# A minibinder for a sorghum reverse transcriptase zinc-binding domain

A tryptophan projected from a helix at one edge of the site, offering a broad ring for a binder to lie against. It belonged to a reverse transcriptase zinc-binding domain-containing protein from Sorghum bicolor, the target of a 69-residue helical minibinder.

Target sequence: MYHLFFICPFSQACWNFVGITWNLNLPHLGMIIDTRISFGNPVFMEVLITACRSIWCHRNNLIFDGKTCSLANWKAHFKHEFGLICIKSKPSRIDSLLLWLKSIS

Starting binder: MTLEEIKELVKSLKKQFKKILKKAGIDDETDEEYRKELVFFLVMEIIEQKGLDVDEYEEIVKKLIKEEN

Modelled complex:
């Protein structure tokens, strides 16, 4: 039984770090709507995608590179990747992205 | 999963995301590439939940997501 992004305890710890607690009683798309509403911040999609990317990368490191599971490493990777999104983003979004990133530090 | 089942899953999720993100007020602030990426991650999650090896499906799913509907 495999749980990649939402149910796995490691993934749930990642989500909790970024301020997301999924309603696991809902289908996946319902979970996303519910969380968008409760998250409130307009940078939700950037957060969601960056967390997913970082979970996927972390999983690949475990399977293919023999690395160990580490929430601290995931947090560092997430912050780095989110910082790159801030640099590449439209000027109208940069302040919101940076403000949010500062809030989880 | 068969190729046809994967195609239908990708198509269904793309349609549902567009509808849901609009309903939730996200679609005008969201990059289309982020929506496609989220579809990728959800398809991988569903494949994993079926007990299948996601690494076998990664490239075909990426290809199907890039195709226009």

All structures and binding outcomes were computed, reflecting how a structure prediction model judged each interface, and none was measured. Each mutant was made from the best design so far, called the baseline. All changes were in the binder.

## Helix 2 and its flanks

Applied to the starting binder, I20K, I26W, E29L and E45V were predicted to be severely detrimental to binding. No reliable complex emerged. Binder Glu45 had hydrogen-bonded to the backbone of target Leu4 and Phe5, which a valine side chain cannot do, and lysine brought charge to a position facing target Leu29 and Ile33. Either could have contributed.

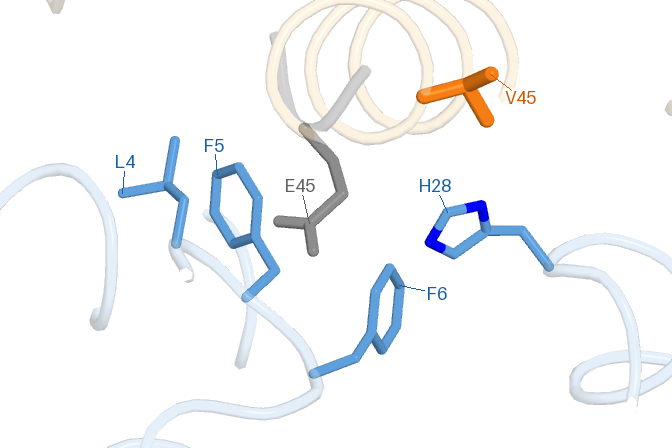
E45V overlaid on the earlier pose near target Leu4, Phe5, Phe6 and His28, with the old side chain gray, the new one orange and the target blue. The close-ups each come from a single predicted structure, whose polar contacts are dashed; some don't hold up in repeat predictions, and the text doesn't count them.

For K19I, I20V, K36A and E37D, the predicted call was unchanged binding, and the baseline stayed. Neither lysine had made a lasting contact. Binder Val20 still met target Leu29 and Ile33, while Asp37 kept the salt bridge to target Arg53, now joined by binder Glu33. Preserving each contact's chemistry probably made the shorter side chains tolerable.

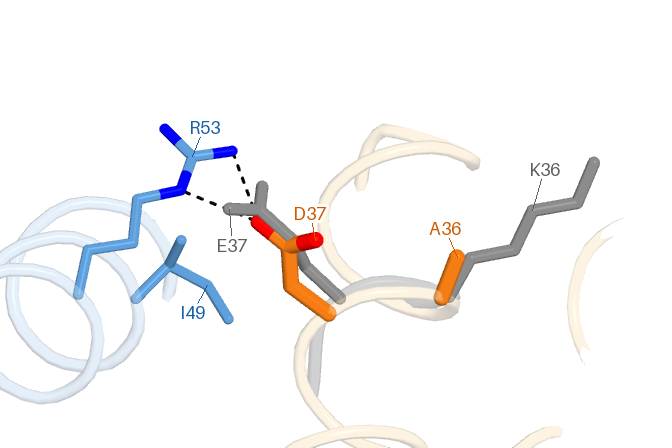
E37D and K36A near target Ile49 and Arg53.

Computationally, the mutant carrying A24W, F41W, M44W and E48I bound far less favorably than the baseline. It could not be placed with confidence. Binder Phe41 had sat among target Phe5, Cys52, Arg53 and Trp56, with binder Met44 also against Trp56, so neighboring tryptophans may have overcrowded this region.

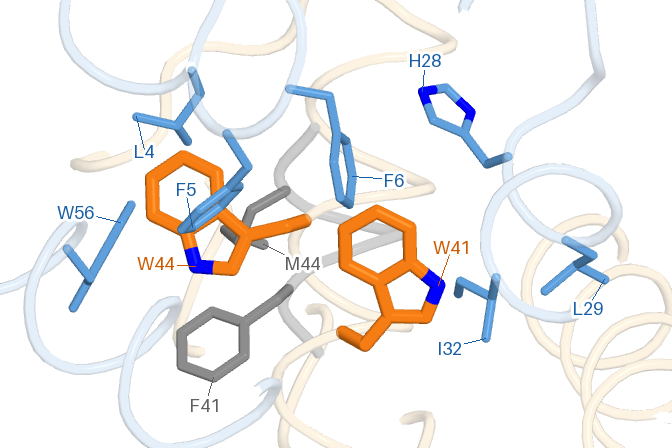
F41W and M44W overlaid on the earlier pose near target Phe5, Phe6 and Trp56.

## Helix 1 and the central hydrophobic surface

Between the baseline and a mutant with F17M and A24I, the predicted advantage went to the mutant. Binder Ala24 had only grazed target Arg36, whereas isoleucine rested against both Arg36 and Ile33. Binder Met17 kept target Leu29 but gave up Ile32. The added nonpolar surface at the end of helix 1 plausibly explained the gain, although neither change was tested alone. Both were carried forward.

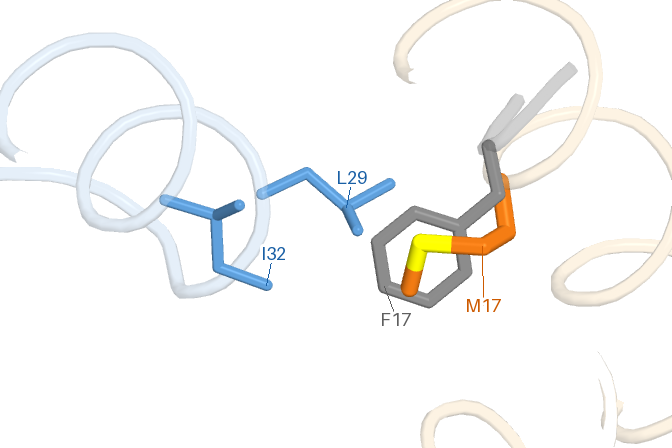
F17M near target Leu29 and Ile32.

The takeaway for Y34L, E37Y, E48I and E58R was that predicted binding deteriorated sharply. The model found no dependable arrangement. Tyrosine could not replace the salt bridge from binder Glu37 to target Arg53, and leucine removed the ring that had covered target Met45, Glu46 and Ile49. Removing acids and adding an arginine may also have suited this arginine-bearing surface poorly.

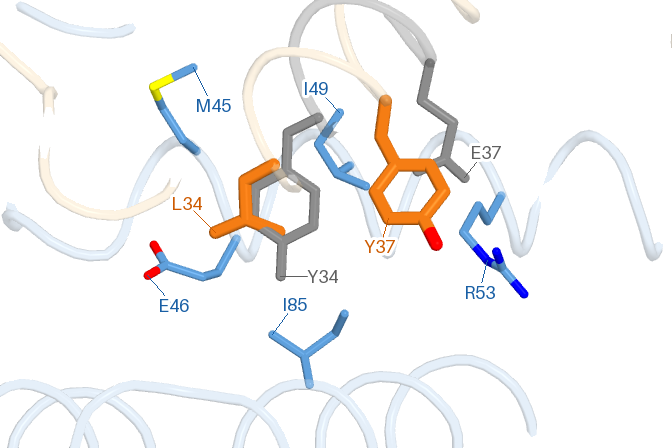
Y34L and E37Y near target Met45, Glu46, Ile49 and Arg53.

I26F, Y34D, F41L and L42F seemed to diminish predicted affinity greatly. Binder Leu41 retained target Cys52 and Trp56 but lost Phe5 and Arg53, and binder Asp34 reached only target Ile49. Binder Phe42 gained target Leu29 and Ile32, apparently too little to offset the loss of the aromatic rings at positions 34 and 41.

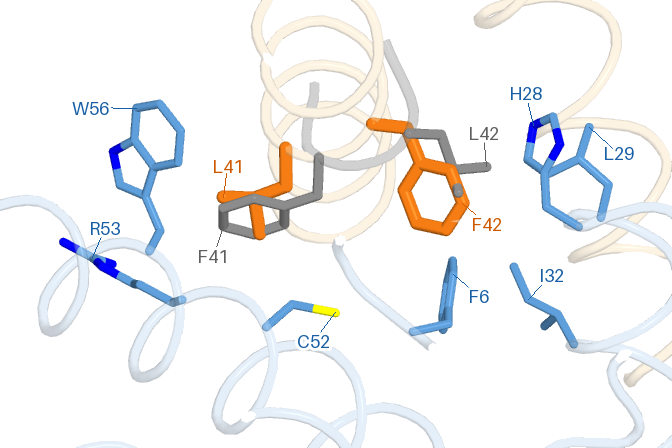
F41L and L42F near target Phe6, His28, Cys52 and Trp56.

Applied together, L13A, I20L, L21F and Q49E were predicted to benefit binding. Binder Leu20 exchanged target Ile33 for Ile32 and Met45 while keeping Leu29, and Phe21 maintained the contact with Met45. Binder Glu49 hydrogen-bonded to target His3 as well as His28, and Ala13 gave up only a marginal contact. Binder Lys19 and Lys23 also settled against target Leu29 and Ile33, respectively. Better seating of helix 1 and the added hydrogen bond may both have helped, and this mutant became the baseline.

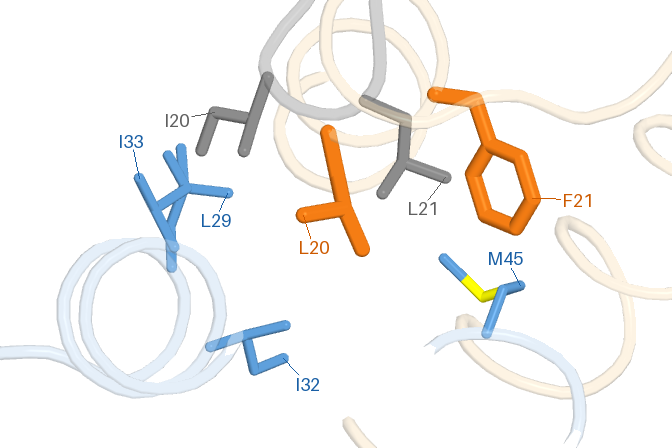
I20L and L21F near target Leu29, Ile32, Ile33 and Met45.

## The amino-terminal loop and the tryptophan face

For Q16A, I24W, E45L and I46T, the call was a steep fall in predicted binding. Binder Leu45 still touched target Phe5 and Phe6 but lost the hydrogen bonds to the Leu4 and Phe5 backbone. Exposed backbone amides are good partners for a carboxylate, so this was a likely cost. With tryptophan at position 24, binder Leu20 also left target Ile32 and Met45.

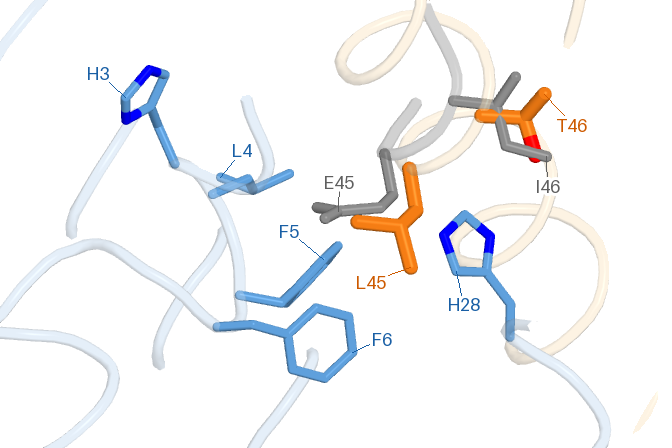
E45L and I46T near target His3, Leu4, Phe5, Phe6 and His28.

Computationally, the mutant with Y34V, E37W, F41D and E58V compared very poorly with the baseline. Its placement was unresolved. Aspartate put a charge where binder Phe41 had nestled between target Phe5 and Trp56, and tryptophan removed an acidic partner of target Arg53. Both were plausible liabilities.

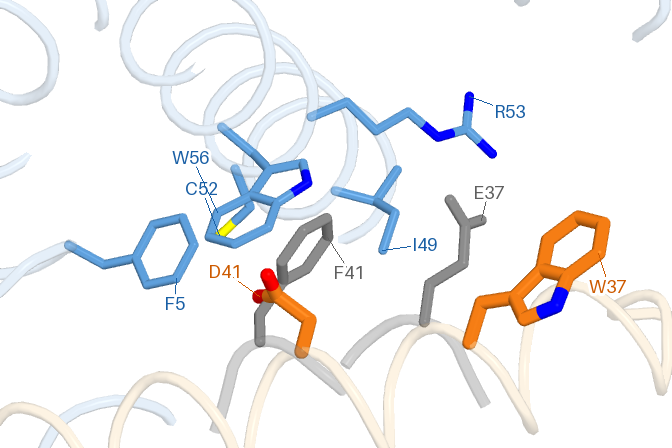
F41D and E37W overlaid on the earlier pose near target Phe5, Ile49, Arg53 and Trp56.

In the comparison of L20F and F41M with the baseline, the baseline held a large predicted advantage. Binder Met41 kept target Phe5, Cys52 and Arg53 but no longer reached Trp56, suggesting that a flexible chain substituted poorly for a flat ring. Binder Phe20 added target Ile33, yet its neighbors Lys19, Lys23 and Ile24 each lost contact with part of the target.

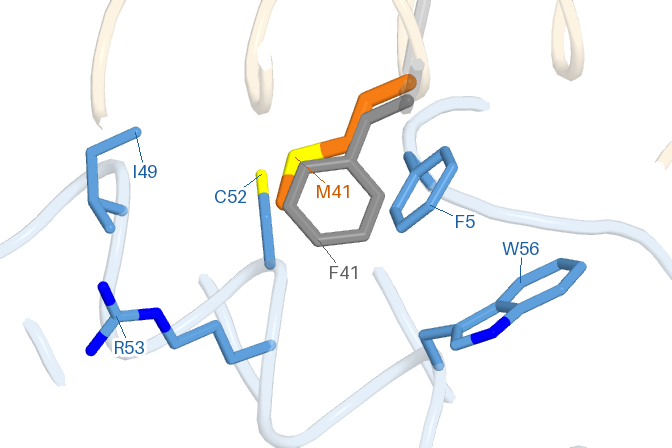
F41M near target Phe5, Cys52, Arg53 and Trp56.

With L20F, K23M, E48Y and E49Q, the takeaway was weaker predicted binding. Binder Phe20 spread to target Ile33 and Arg36, while binder Ile24 lost target Phe44 and Met45, as though displaced by the larger ring. Binder Gln49 lost the hydrogen bond to target His3, whereas Met23 and Tyr48 kept their predecessors' partners.

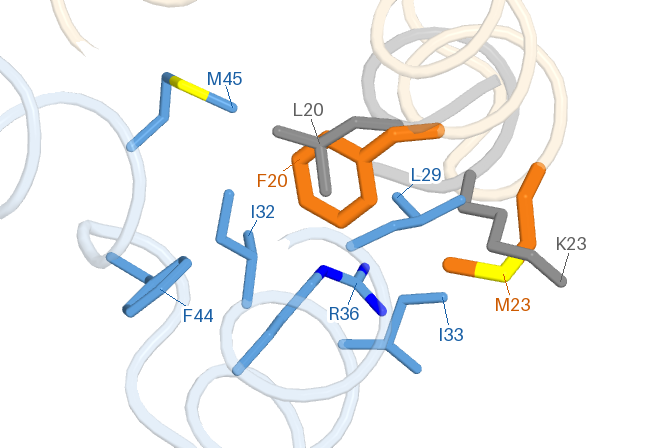
L20F and K23M near target Leu29, Ile32, Ile33, Arg36 and Met45.

K23E, F41M, M44I and E58D appeared to lower predicted affinity substantially. Binder Met41 again missed target Trp56, and this time Arg53 too, while Glu23 scarcely reached target Ile33. Binder Ile44 and Asp58 both touched Trp56 without rescuing the mutant, which suggested that contact from the periphery could not replace the Phe41 ring.

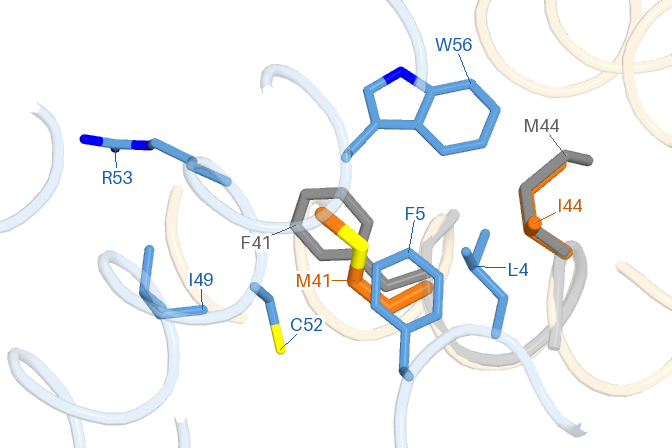
F41M and M44I near target Phe5, Cys52, Arg53 and Trp56.

## The connecting loops and the rim

Introduced into the baseline, L20I, D27W, E37A and E48W were predicted to be highly detrimental. No trustworthy complex was obtained. The changes removed the salt bridges from binder Asp27 to target Lys90 and from binder Glu37 to target Arg53. They also put a bulky ring where binder Glu48 had lain along target Tyr2, His3 and Leu4, so the cause could not be singled out.

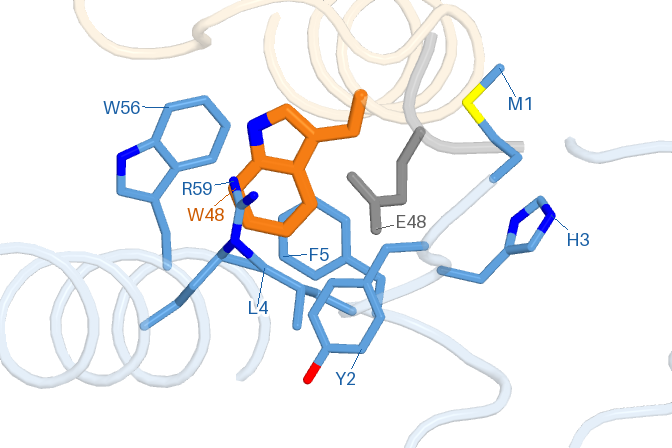
E48W near target Tyr2, His3 and Leu4.

The predicted call for I26D, Y34F, V54D and E58V was much weaker binding. The binding mode was left uncertain. Binder Ile26 had lain against target Met45, Glu46 and Arg93, and binder Val54 against target Trp56. Aspartates would replace both nonpolar contacts with charge, in one case beside the acidic Glu46. Any effect of the milder Y34F was obscured.

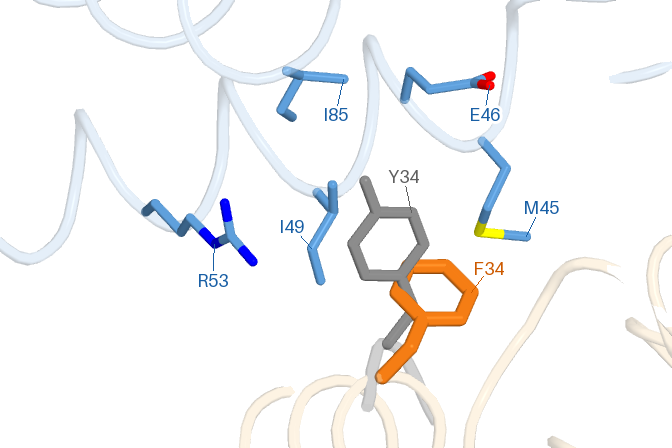
Y34F overlaid on the earlier pose near target Met45, Glu46 and Ile49.

In the computation, the mutant carrying L20V and I26V bound less favorably than the baseline. Binder Val20 traded target Met45 for Ile33, and Val26 only brushed Met45, losing Glu46 and Arg93. Valine at position 20 had been tolerated in the starting background, so the cost may have come from position 26 or from giving up the longer reach of leucine.

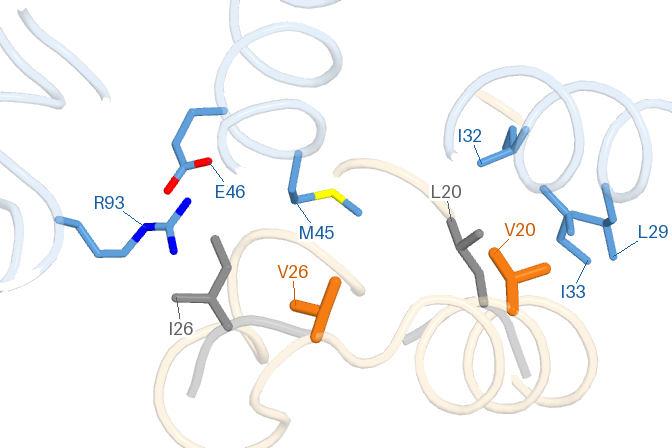
L20V and I26V near target Leu29, Ile32, Met45, Glu46 and Arg93.

Set against F21N and D53R, the baseline had a wide predicted advantage. Binder Asn21 lost target Met45, the binder shifted, and its Leu20 and Ile24 also left that methionine. The phenylalanine may have supported this whole hydrophobic cluster. However, the new binder Arg53, which made no lasting contact, replaced an acid near target Arg59 and could also have been unfavorable.

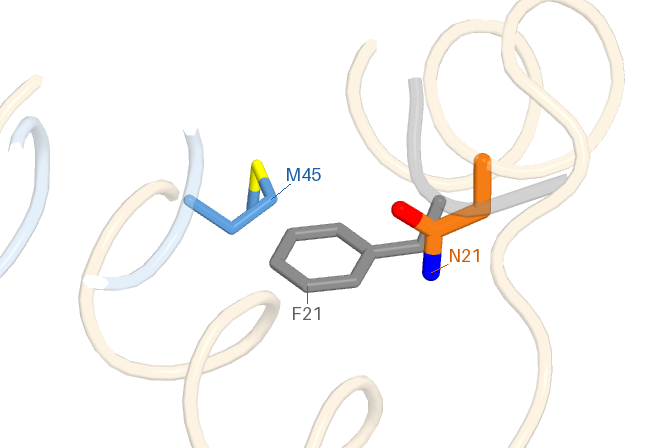
F21N near target Met45.

The takeaway for Y34T and D55E was a marked decline in predicted binding. Binder Thr34 kept target Ile49 but lost Met45, as did binder Leu20. Binder Glu55 preserved the salt bridge to target Arg59 but no longer lay against Phe64. Keeping the charge was not enough, and lost packing at either end of the site may have been responsible.

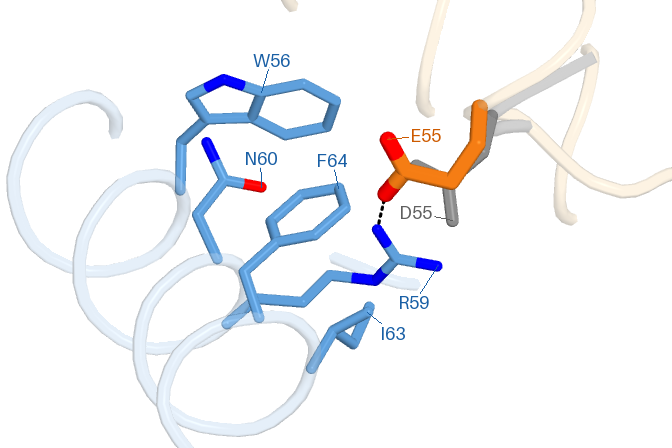
D55E near target Trp56, Arg59 and Phe64.

F21L, F40L, E45Y and E48D seemed to reduce predicted affinity severely. The model could not settle on a complex. Tyrosine removed the binder Glu45 carboxylate that had engaged the target backbone, and the leucines replaced rings that had touched target Met45 and Trp56. These effects could not be separated.

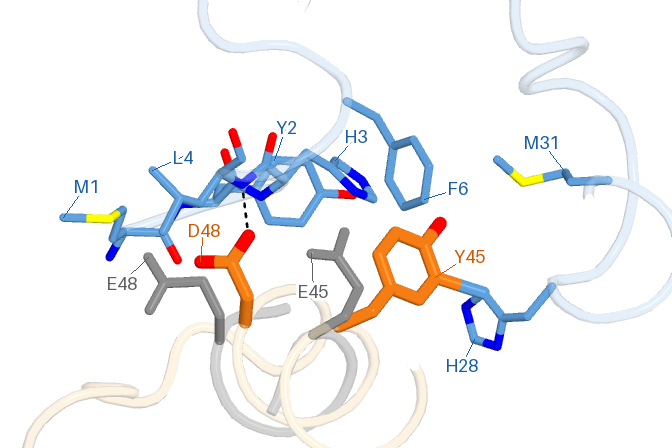
E45Y and E48D near target Tyr2, His3, Leu4 and His28.

## The complete interface

The best design combined F17M and A24I with L13A, I20L, L21F and Q49E. It was predicted to bind far better than the starting binder, with a confidently modelled interface.

Final binder: MTLEEIKELVKSAKKQMKKLFKKIGIDDETDEEYRKELVFFLVMEIIEEKGLDVDEYEEIVKKLIKEEN

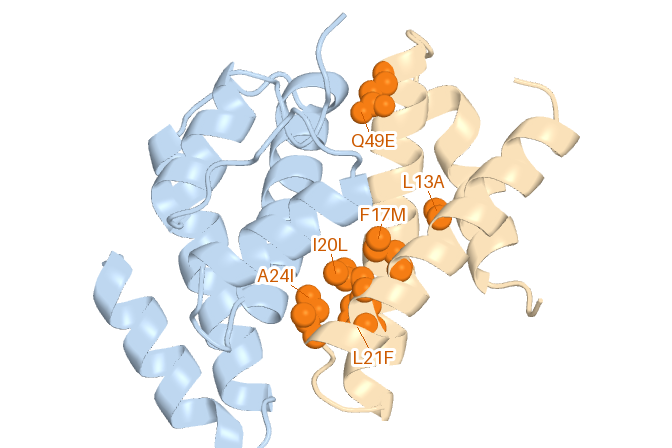
The final complex, with the target pale blue, the binder pale orange and side chains differing from the start as orange spheres.

Because changes came in groups, individual preferences remained inferences. The predictions favored phenylalanine at binder position 41, among target Phe5, Cys52, Arg53 and Trp56, with Phe40, Met44 and Val54 also covering the tryptophan. Around target Met45, they favored a hydrophobic cluster of binder Leu20, Phe21, Ile24, Ile26 and Tyr34.

Among polar contacts, the predictions favored binder Glu45 against the target's amino-terminal backbone and Glu49 beside target His3 and His28. They also favored retaining acids at binder positions 27, 37 and 55, facing target Lys90, Arg53 and Arg59, respectively, with either glutamate or aspartate serving at 37. They weighed against replacing Phe41 or Glu45, shrinking or charging the hydrophobic cluster, and crowding the interface with larger aromatic rings, even where these touched more of the target.